Designing an antibody Fv against a Lokiarchaeota DUF507 protein

The binder covered a patch of helices and loops on a DUF507 family protein from a Candidatus Lokiarchaeota archaeon, spanning an acidic loop and the C-terminal end of the modelled chain. Every structure and binding outcome here was computed, and nothing was measured.

Target: MVNFENIRSELEGNNEWKRSLAISKVDKAINEDKKIEEEIFDLFPDLLFDLSDGVDEFNVKGVIIKYLNNQDDENIKREVYEKLETRMEAWKEKEQKENIERKRKLIRDIKRLTSPL

Starting Fv: VH: DVQLQESGPSLVKPSQTLSLTCSVTGDKITKFHWSWIRKFPGNRLEYMGFVRNDGRTYYNPSLKSRISITRDTSKNQYYLDLNSVTTEDTATYYCANARGRYWGQGTLVTVSA VL: DIVLTQSPATLSVTPGNSVSLSCRASQSVEQRLHWYQQKSHESPRLLIKYATQRASGIPSRFSGSGSGTDFTLSINSVETEDFGMYFCQQDFTHLLTFGGGTKLEIK

Folding the sequences together gives this model.
């Protein structure tokens, strides 16, 4: 069993190296079909907008996609999409156009790969 | 745990409307997209359509003038109405969530004079 | 409409041997290709979702591969309970479609 207390504190902390490692641990766990606690998952939509490293963004996108694809409740997907769009609108006001386009693609991929229905 | 059960007539006359009910227990139907699928003799599957968790519907174009999928959230049920049936509509009908995790047991409907 | 063509129509195999089932889409469905098993007198059972992901409770001998138009379901060391029909299904569009199926039978 993965120790979720350590992972949560690393994800919430300000140490970028520990946060990147924690993201990788969650990504590995979900790829091994281990359940991710809702409390841990809830940090990931926000993390997408707190990161500047492309590898971390790709891993966060992957965790969101896999988690949502394991959810039976379609309303959870809609709630996550709304949160991502709200964060995107606030985040983009101070960002460069190239970064905005890259982040838009991450959100489009999440939506396309989790709920085209 | 989510369980689905089809109910309705097993025999319908040509030109009549085939009406089926899917009763859902174990969770609220407003959480899922819900579909009707049928299996013809010869093991061919046809996706008939689905209703989204928000109530919007999408139908197979081959059935669009004849099909209606509706739901009653207070009864936790959703329904299939297929108008103007012919013997070619004879099939086993399944209710399922649109993601395909939950299925009813299926009900054979024969269209015969 | 997106047509899914499954081959072969029938596949005879001795238990313990491995097999691969093919599904080809008439246009790209990206990874929106899913695999179902249906045994006699049972409802369909989801095996593989999104081309490669095993559904909950599905044995590791089942695996999926492919993207775009060409997809494969592989069964490593077929067991006697695996015989039955196998269908691919796409949900890339709001018109969901099934393949014609492959019957897996004992040789």

Numbering runs sequentially along each chain, without an antibody scheme. Binder residues are marked heavy-chain or light-chain, and unmarked residues are the target's. Each candidate was built on and compared with the reference, the best design so far.

1. Heavy-chain Y102R with light-chain R32N/R54F: the predicted effect on binding was strongly unfavorable. In the reference, the CDR-H3 tyrosine hydrogen-bonded to and packed against D72, the CDR-L1 arginine rested on P116, and the CDR-L2 arginine grazed D33. No reliable pose emerged, so the loss could not be traced to one swap.

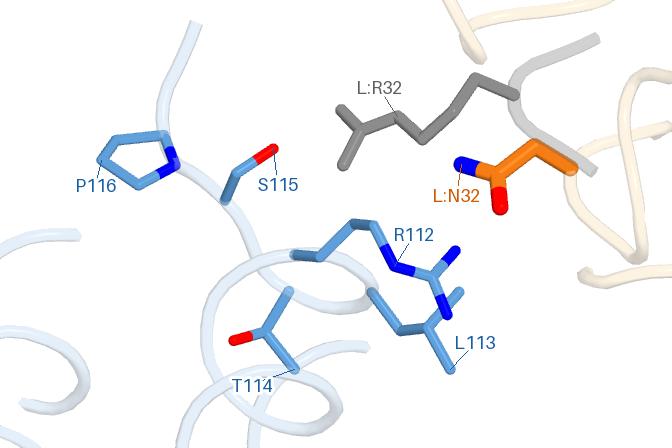
Light-chain R32N beside target R112 to P116, with the old side chain gray, the new one orange and the target blue. The close-ups each come from a single predicted structure, whose polar contacts are dashed; only those that persist from model to model count as bonds in the text.

2. The short version for heavy-chain F50A/R99I/R101N with light-chain K49E: much worse predicted binding. The swaps removed a ring from L117, arginines that paired with E74 and D72, and a framework lysine that hydrogen-bonded to N69 and N70. The complex could not be modelled confidently. Shedding so much positive charge beside an acidic loop may have contributed.

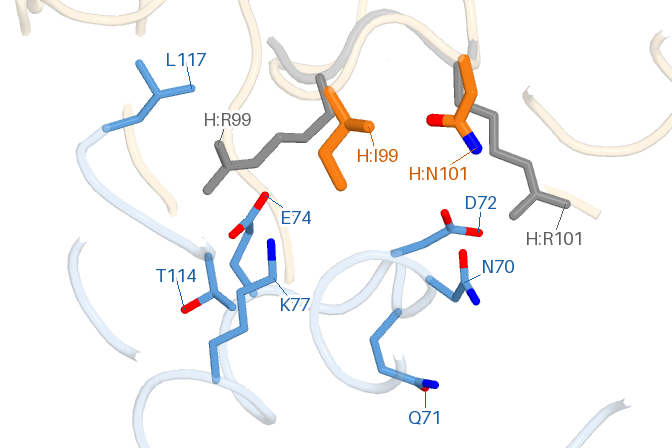
Heavy-chain R99I/R101N laid onto the earlier pose, near target D72, E74 and K77.

3. Heavy-chain K31S/F32Y/W34L with light-chain H94K was predicted to preserve affinity, and the reference stayed. In CDR-H1, serine kept the contact with D73 and the backbone hydrogen bond to E74, which needs no particular side chain. Tyrosine covered D72 as phenylalanine had, and heavy-chain position 34 stayed off the interface. Light-chain K94 lost the histidine's hold on P116 and L117 at no evident net cost.

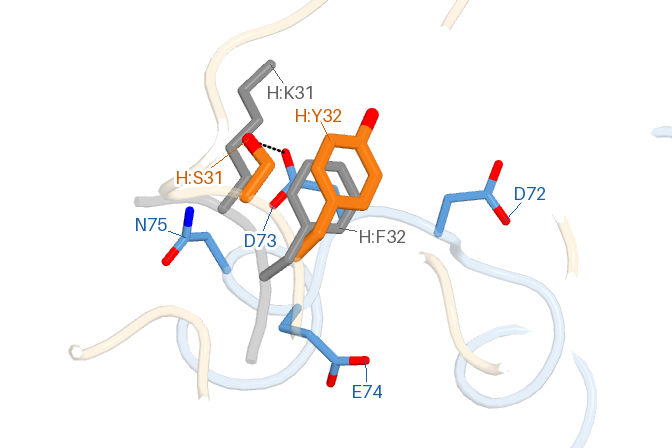
Heavy-chain K31S/F32Y beside target D72, D73 and E74.

4. Heavy-chain R52W/A98V/R99K with light-chain S56F came out favorable for predicted binding and became the reference. Tryptophan gave up a backbone hydrogen bond to L117 but still packed on it, and valine turned a glancing touch there into packing, a sensible match for a leucine. Lysine kept the E74 salt bridge and hydrogen-bonded to the backbone of L68, N69 and Q71. The phenylalanine only brushed D33.

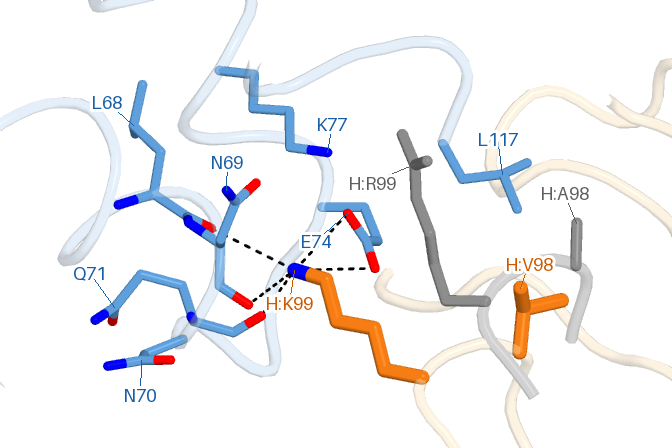
Heavy-chain R99K/A98V with target L68, N69, Q71, E74 and L117.

5. For heavy-chain K99N/Y102N with light-chain H94W, the computed answer was worse binding. The shorter, neutral asparagines lost the lysine's salt bridge and backbone hydrogen bonds, and the tyrosine's grip on D72. Tryptophan scarcely reached L117, whereas histidine had packed on P116. Any of these losses could have mattered.

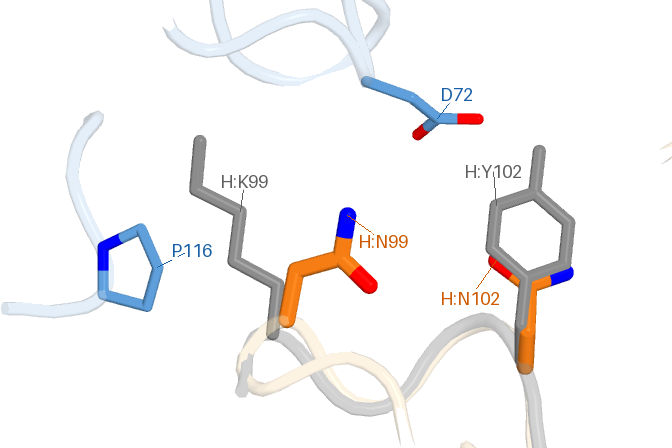
Heavy-chain K99N/Y102N near target D72 and P116, with the old binder laid onto the new pose.

6. Heavy-chain Y102F with light-chain K49V/R54Y was predicted to reduce affinity sharply. Phenylalanine still packed on D72 but had no hydroxyl to bond with it, and valine lost the lysine's hydrogen bond to N70. Light-chain position 54 made no steady contact either way. Heavy-chain K99 also lost its E74 salt bridge, so the modelled damage spread beyond the swapped sites.

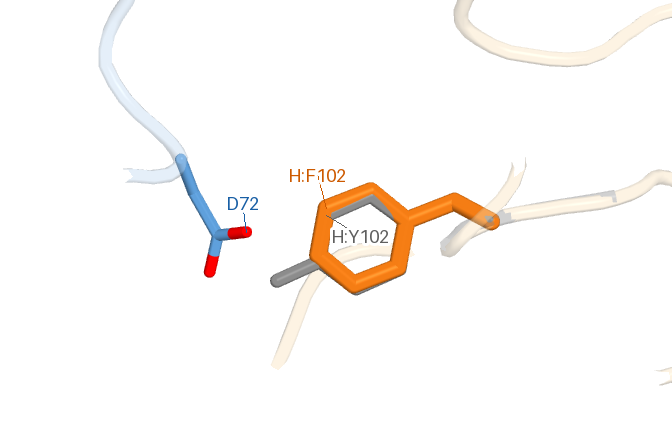
Heavy-chain Y102F at target D72, with the old binder laid onto the new pose.

7. Heavy-chain F50R/N53S with light-chain A55Q/F92L: the predicted effect was very unfavorable. In CDR-H2, phenylalanine had packed on L117, while asparagine touched E74 and hydrogen-bonded to N75. The light-chain pair had contributed little contact. With no dependable pose, the heavy-chain swaps were only the likelier suspects.

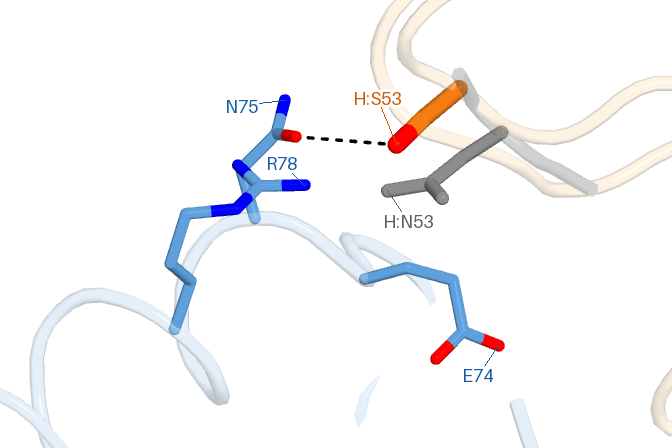
Heavy-chain N53S near target E74, N75 and R78.

8. The short version for heavy-chain K99D/R101K with light-chain R54K/F92E: better predicted binding, and all four swaps carried forward. The pose shifted. In CDR-L3, glutamate replaced a faint P116 contact with a salt bridge to R112, and light-chain E30 gained one to R108. Heavy-chain K101 kept the D72 salt bridge, while light-chain K54 made no steady contact. Aspartate surrendered the old lysine's bonds, along with its like-charge proximity to K77. The new charge pairing plausibly outweighed those lost bonds.

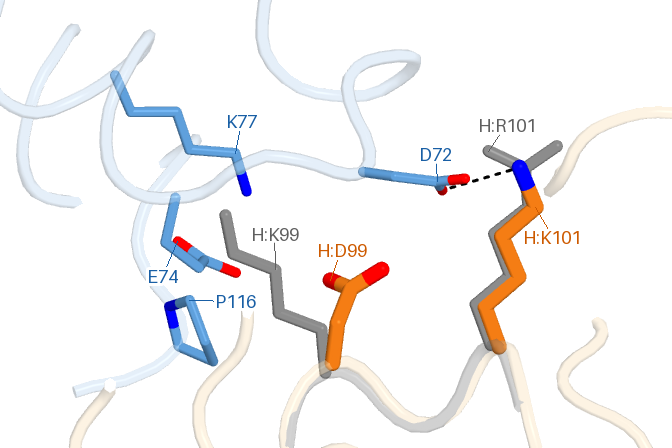
Heavy-chain K99D/R101K near target D72, E74 and K77, with the old binder laid onto the new pose.

9. Heavy-chain D54G/R56M/Y102N was predicted to weaken affinity greatly, and gave no trustworthy pose. Of the original residues, only the tyrosine had steadily touched the target, at D72. That pointed toward its loss, although the other swaps could have altered the shape of CDR-H2.

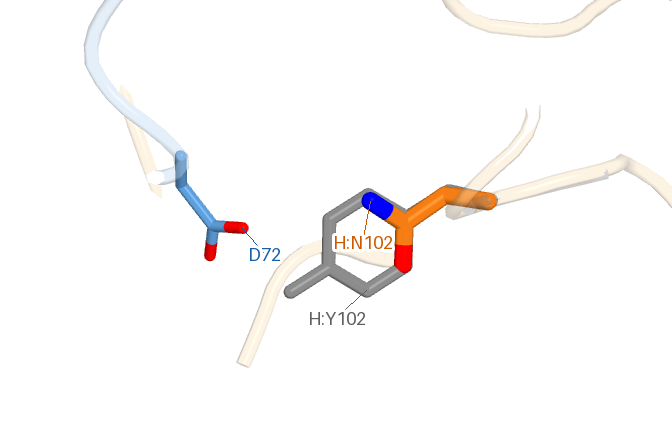
Heavy-chain Y102N at target D72, laid onto the earlier pose.

10. Light-chain K49N/Y50L/E92Y came out strongly unfavorable for predicted binding. Asparagine lost the lysine's contacts with N69. The CDR-L2 tyrosine had spanned N69, L113 and T114 and bonded to the S115 backbone, but leucine reached only L113. The new CDR-L3 tyrosine hydrogen-bonded to and packed on R112, without the glutamate's complementary charge.

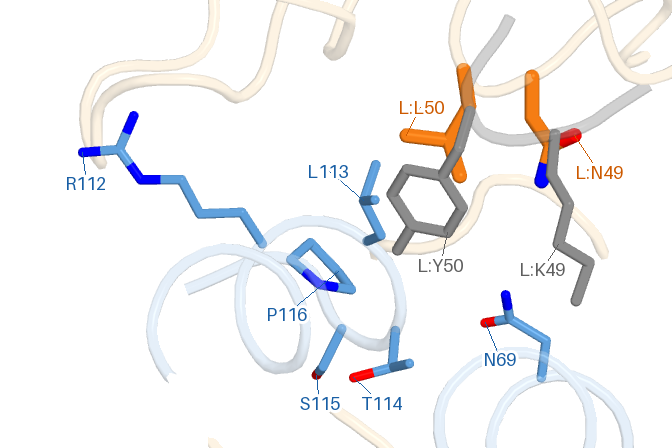
Light-chain Y50L/K49N with target N69, L113, T114 and S115.

11. For heavy-chain F32M with light-chain Y50F/Q53Y, the computed answer was better binding, and this became the reference. Methionine maintained the packing on D72. Phenylalanine lost the S115 hydrogen bond but still spanned N69, L113 and T114, suggesting that the ring mattered more than the hydroxyl. Tyrosine traded glutamine's N69 hydrogen bond for packing on I65, K66 and L113. Covering that largely nonpolar surface was a plausible source of the gain.

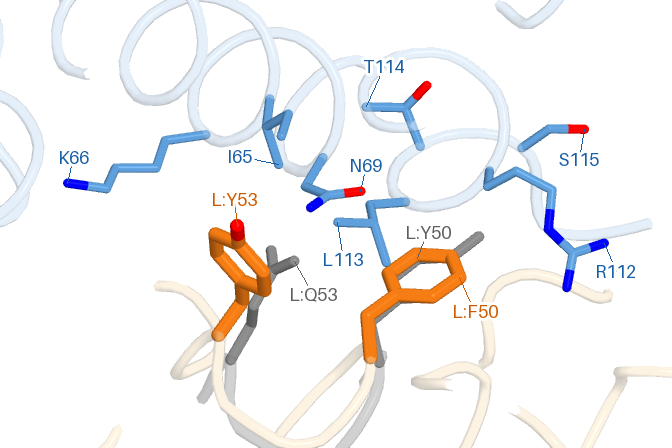
Light-chain Y50F/Q53Y with target I65, K66, N69 and L113.

12. Heavy-chain W52Y/V98M/D99H with light-chain R32Q was predicted to cut affinity substantially. Tryptophan and valine had both packed on L117, while aspartate made only marginal contact. The arginine, despite facing a like charge, had packed on R112 and bonded to the backbone of R112 and S115. No convincing pose remained to show which change hurt.

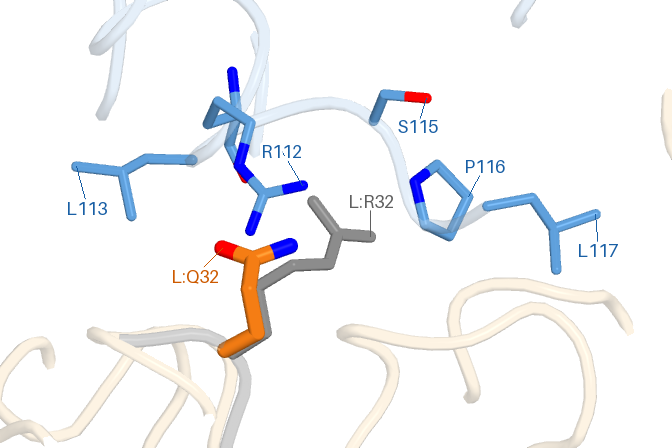
Light-chain R32Q near target R112 and S115, laid onto the earlier pose.

13. Heavy-chain N53T/D99I/K101Y with light-chain F50L: the predicted effect was again very unfavorable. Threonine touched E74 but lost the N75 hydrogen bond, and tyrosine exchanged the D72 salt bridge for hydrogen bonds to N69 and N70. Leucine once more held only L113, letting go of N69 and T114. Isoleucine's new packing on P116 evidently did not compensate.

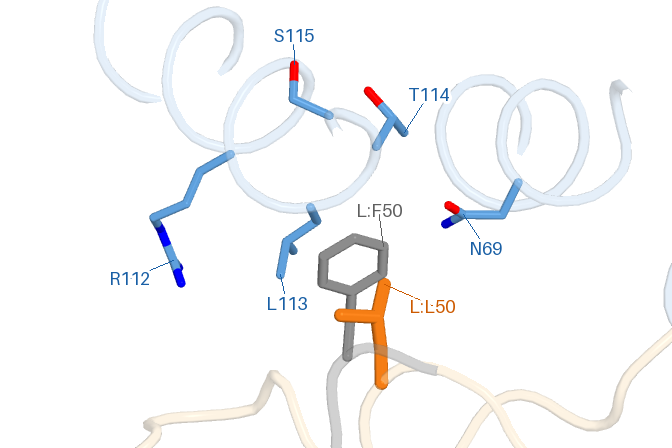
Light-chain F50L with target N69, L113 and T114.

14. The short version for heavy-chain T30S/H33Y/Y102M with light-chain F50P: binding was predicted to be far weaker. Serine skimmed N75 as threonine had, and tyrosine added P116 to the histidine's contacts with E74 and L117. However, methionine packed on D72 without hydrogen-bonding, and proline kept only L113 of the ring's partners. Those losses seemed the likelier causes.

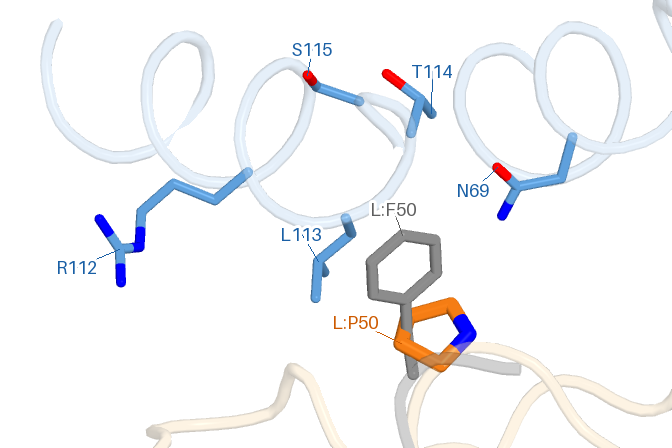
Light-chain F50P with target N69, L113 and T114.

15. Heavy-chain F50R/Y102R with light-chain F50K was predicted to lower affinity by a wide margin. Heavy-chain R50 still touched L117, but heavy-chain H33 and V98 no longer packed there. Heavy-chain R102 formed a salt bridge with D72 in place of the tyrosine's hydrogen bond and packing. Lysine reached L113 and the S115 backbone but lost N69 and T114. Flexible charged side chains appeared to be poor substitutes for these rings.

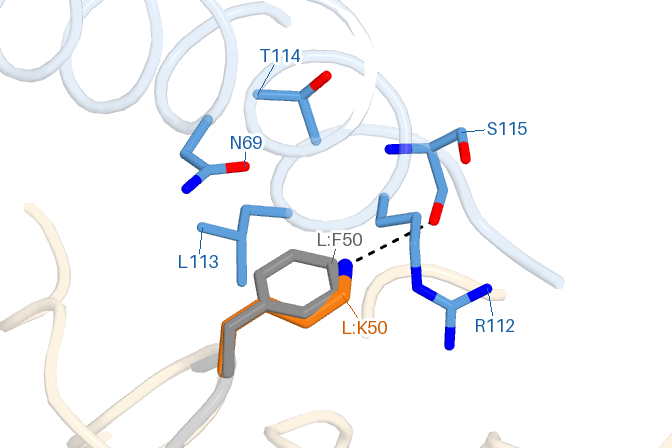
Light-chain F50K with target N69, L113, T114 and S115.

16. Heavy-chain V98W/Y102N with light-chain Y53F came out strongly unfavorable for predicted binding. Tryptophan left L117 for E74 and the T114 to P116 stretch, while heavy-chain H33 and F50 also lost L117, suggesting that its bulk displaced the target's tail. Asparagine hardly reached D72. Phenylalanine kept I65 and K66 but lost L113.

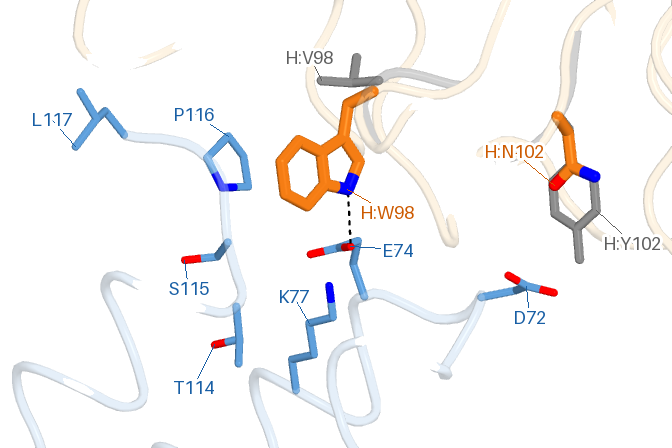
Heavy-chain V98W/Y102N with target D72, E74, P116 and L117.

The best design was candidate 11, which also carried the swaps from candidates 4 and 8. It had a confidently modelled interface and was predicted to bind far better than the start.

Final Fv: VH: DVQLQESGPSLVKPSQTLSLTCSVTGDKITKMHWSWIRKFPGNRLEYMGFVWNDGRTYYNPSLKSRISITRDTSKNQYYLDLNSVTTEDTATYYCANVDGKYWGQGTLVTVSA VL: DIVLTQSPATLSVTPGNSVSLSCRASQSVEQRLHWYQQKSHESPRLLIKFATYKAFGIPSRFSGSGSGTDFTLSINSVETEDFGMYFCQQDETHLLTFGGGTKLEIK

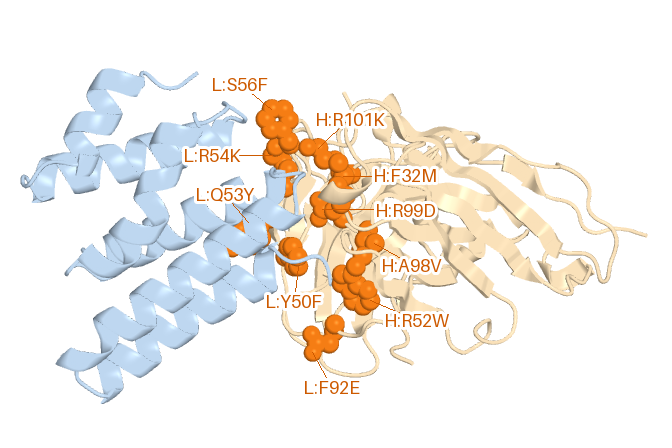
The final complex, with the target pale blue, the binder pale orange and side chains that differ from the start as orange spheres.

So what did this target want? Swaps always came in groups, so each position's preference was an inference. Around L117, the predictions favored nonpolar packing from heavy-chain F50, W52 and a compact V98, alongside heavy-chain H33. At D72 they favored a positive residue at heavy-chain 101 and tyrosine at heavy-chain 102, which supplied both a ring and a hydrogen bond. Every candidate that replaced that tyrosine fared worse.

On the light chain, the predictions favored an aromatic ring at 50 across N69, L113 and T114, tyrosine at 53 over I65, K66 and L113, and glutamates at 30 and 92 facing R108 and R112. They also favored keeping the hydrogen bonds of light-chain R32 and K49 and heavy-chain N53. Heavy-chain positions 31 and 32 were more tolerant, and the salt bridge from heavy-chain 99 proved dispensable once the pose shifted. The changes to avoid were nonaromatic residues at position 50 of either chain, extra bulk at heavy-chain 98, and anything that loosened the hold on D72.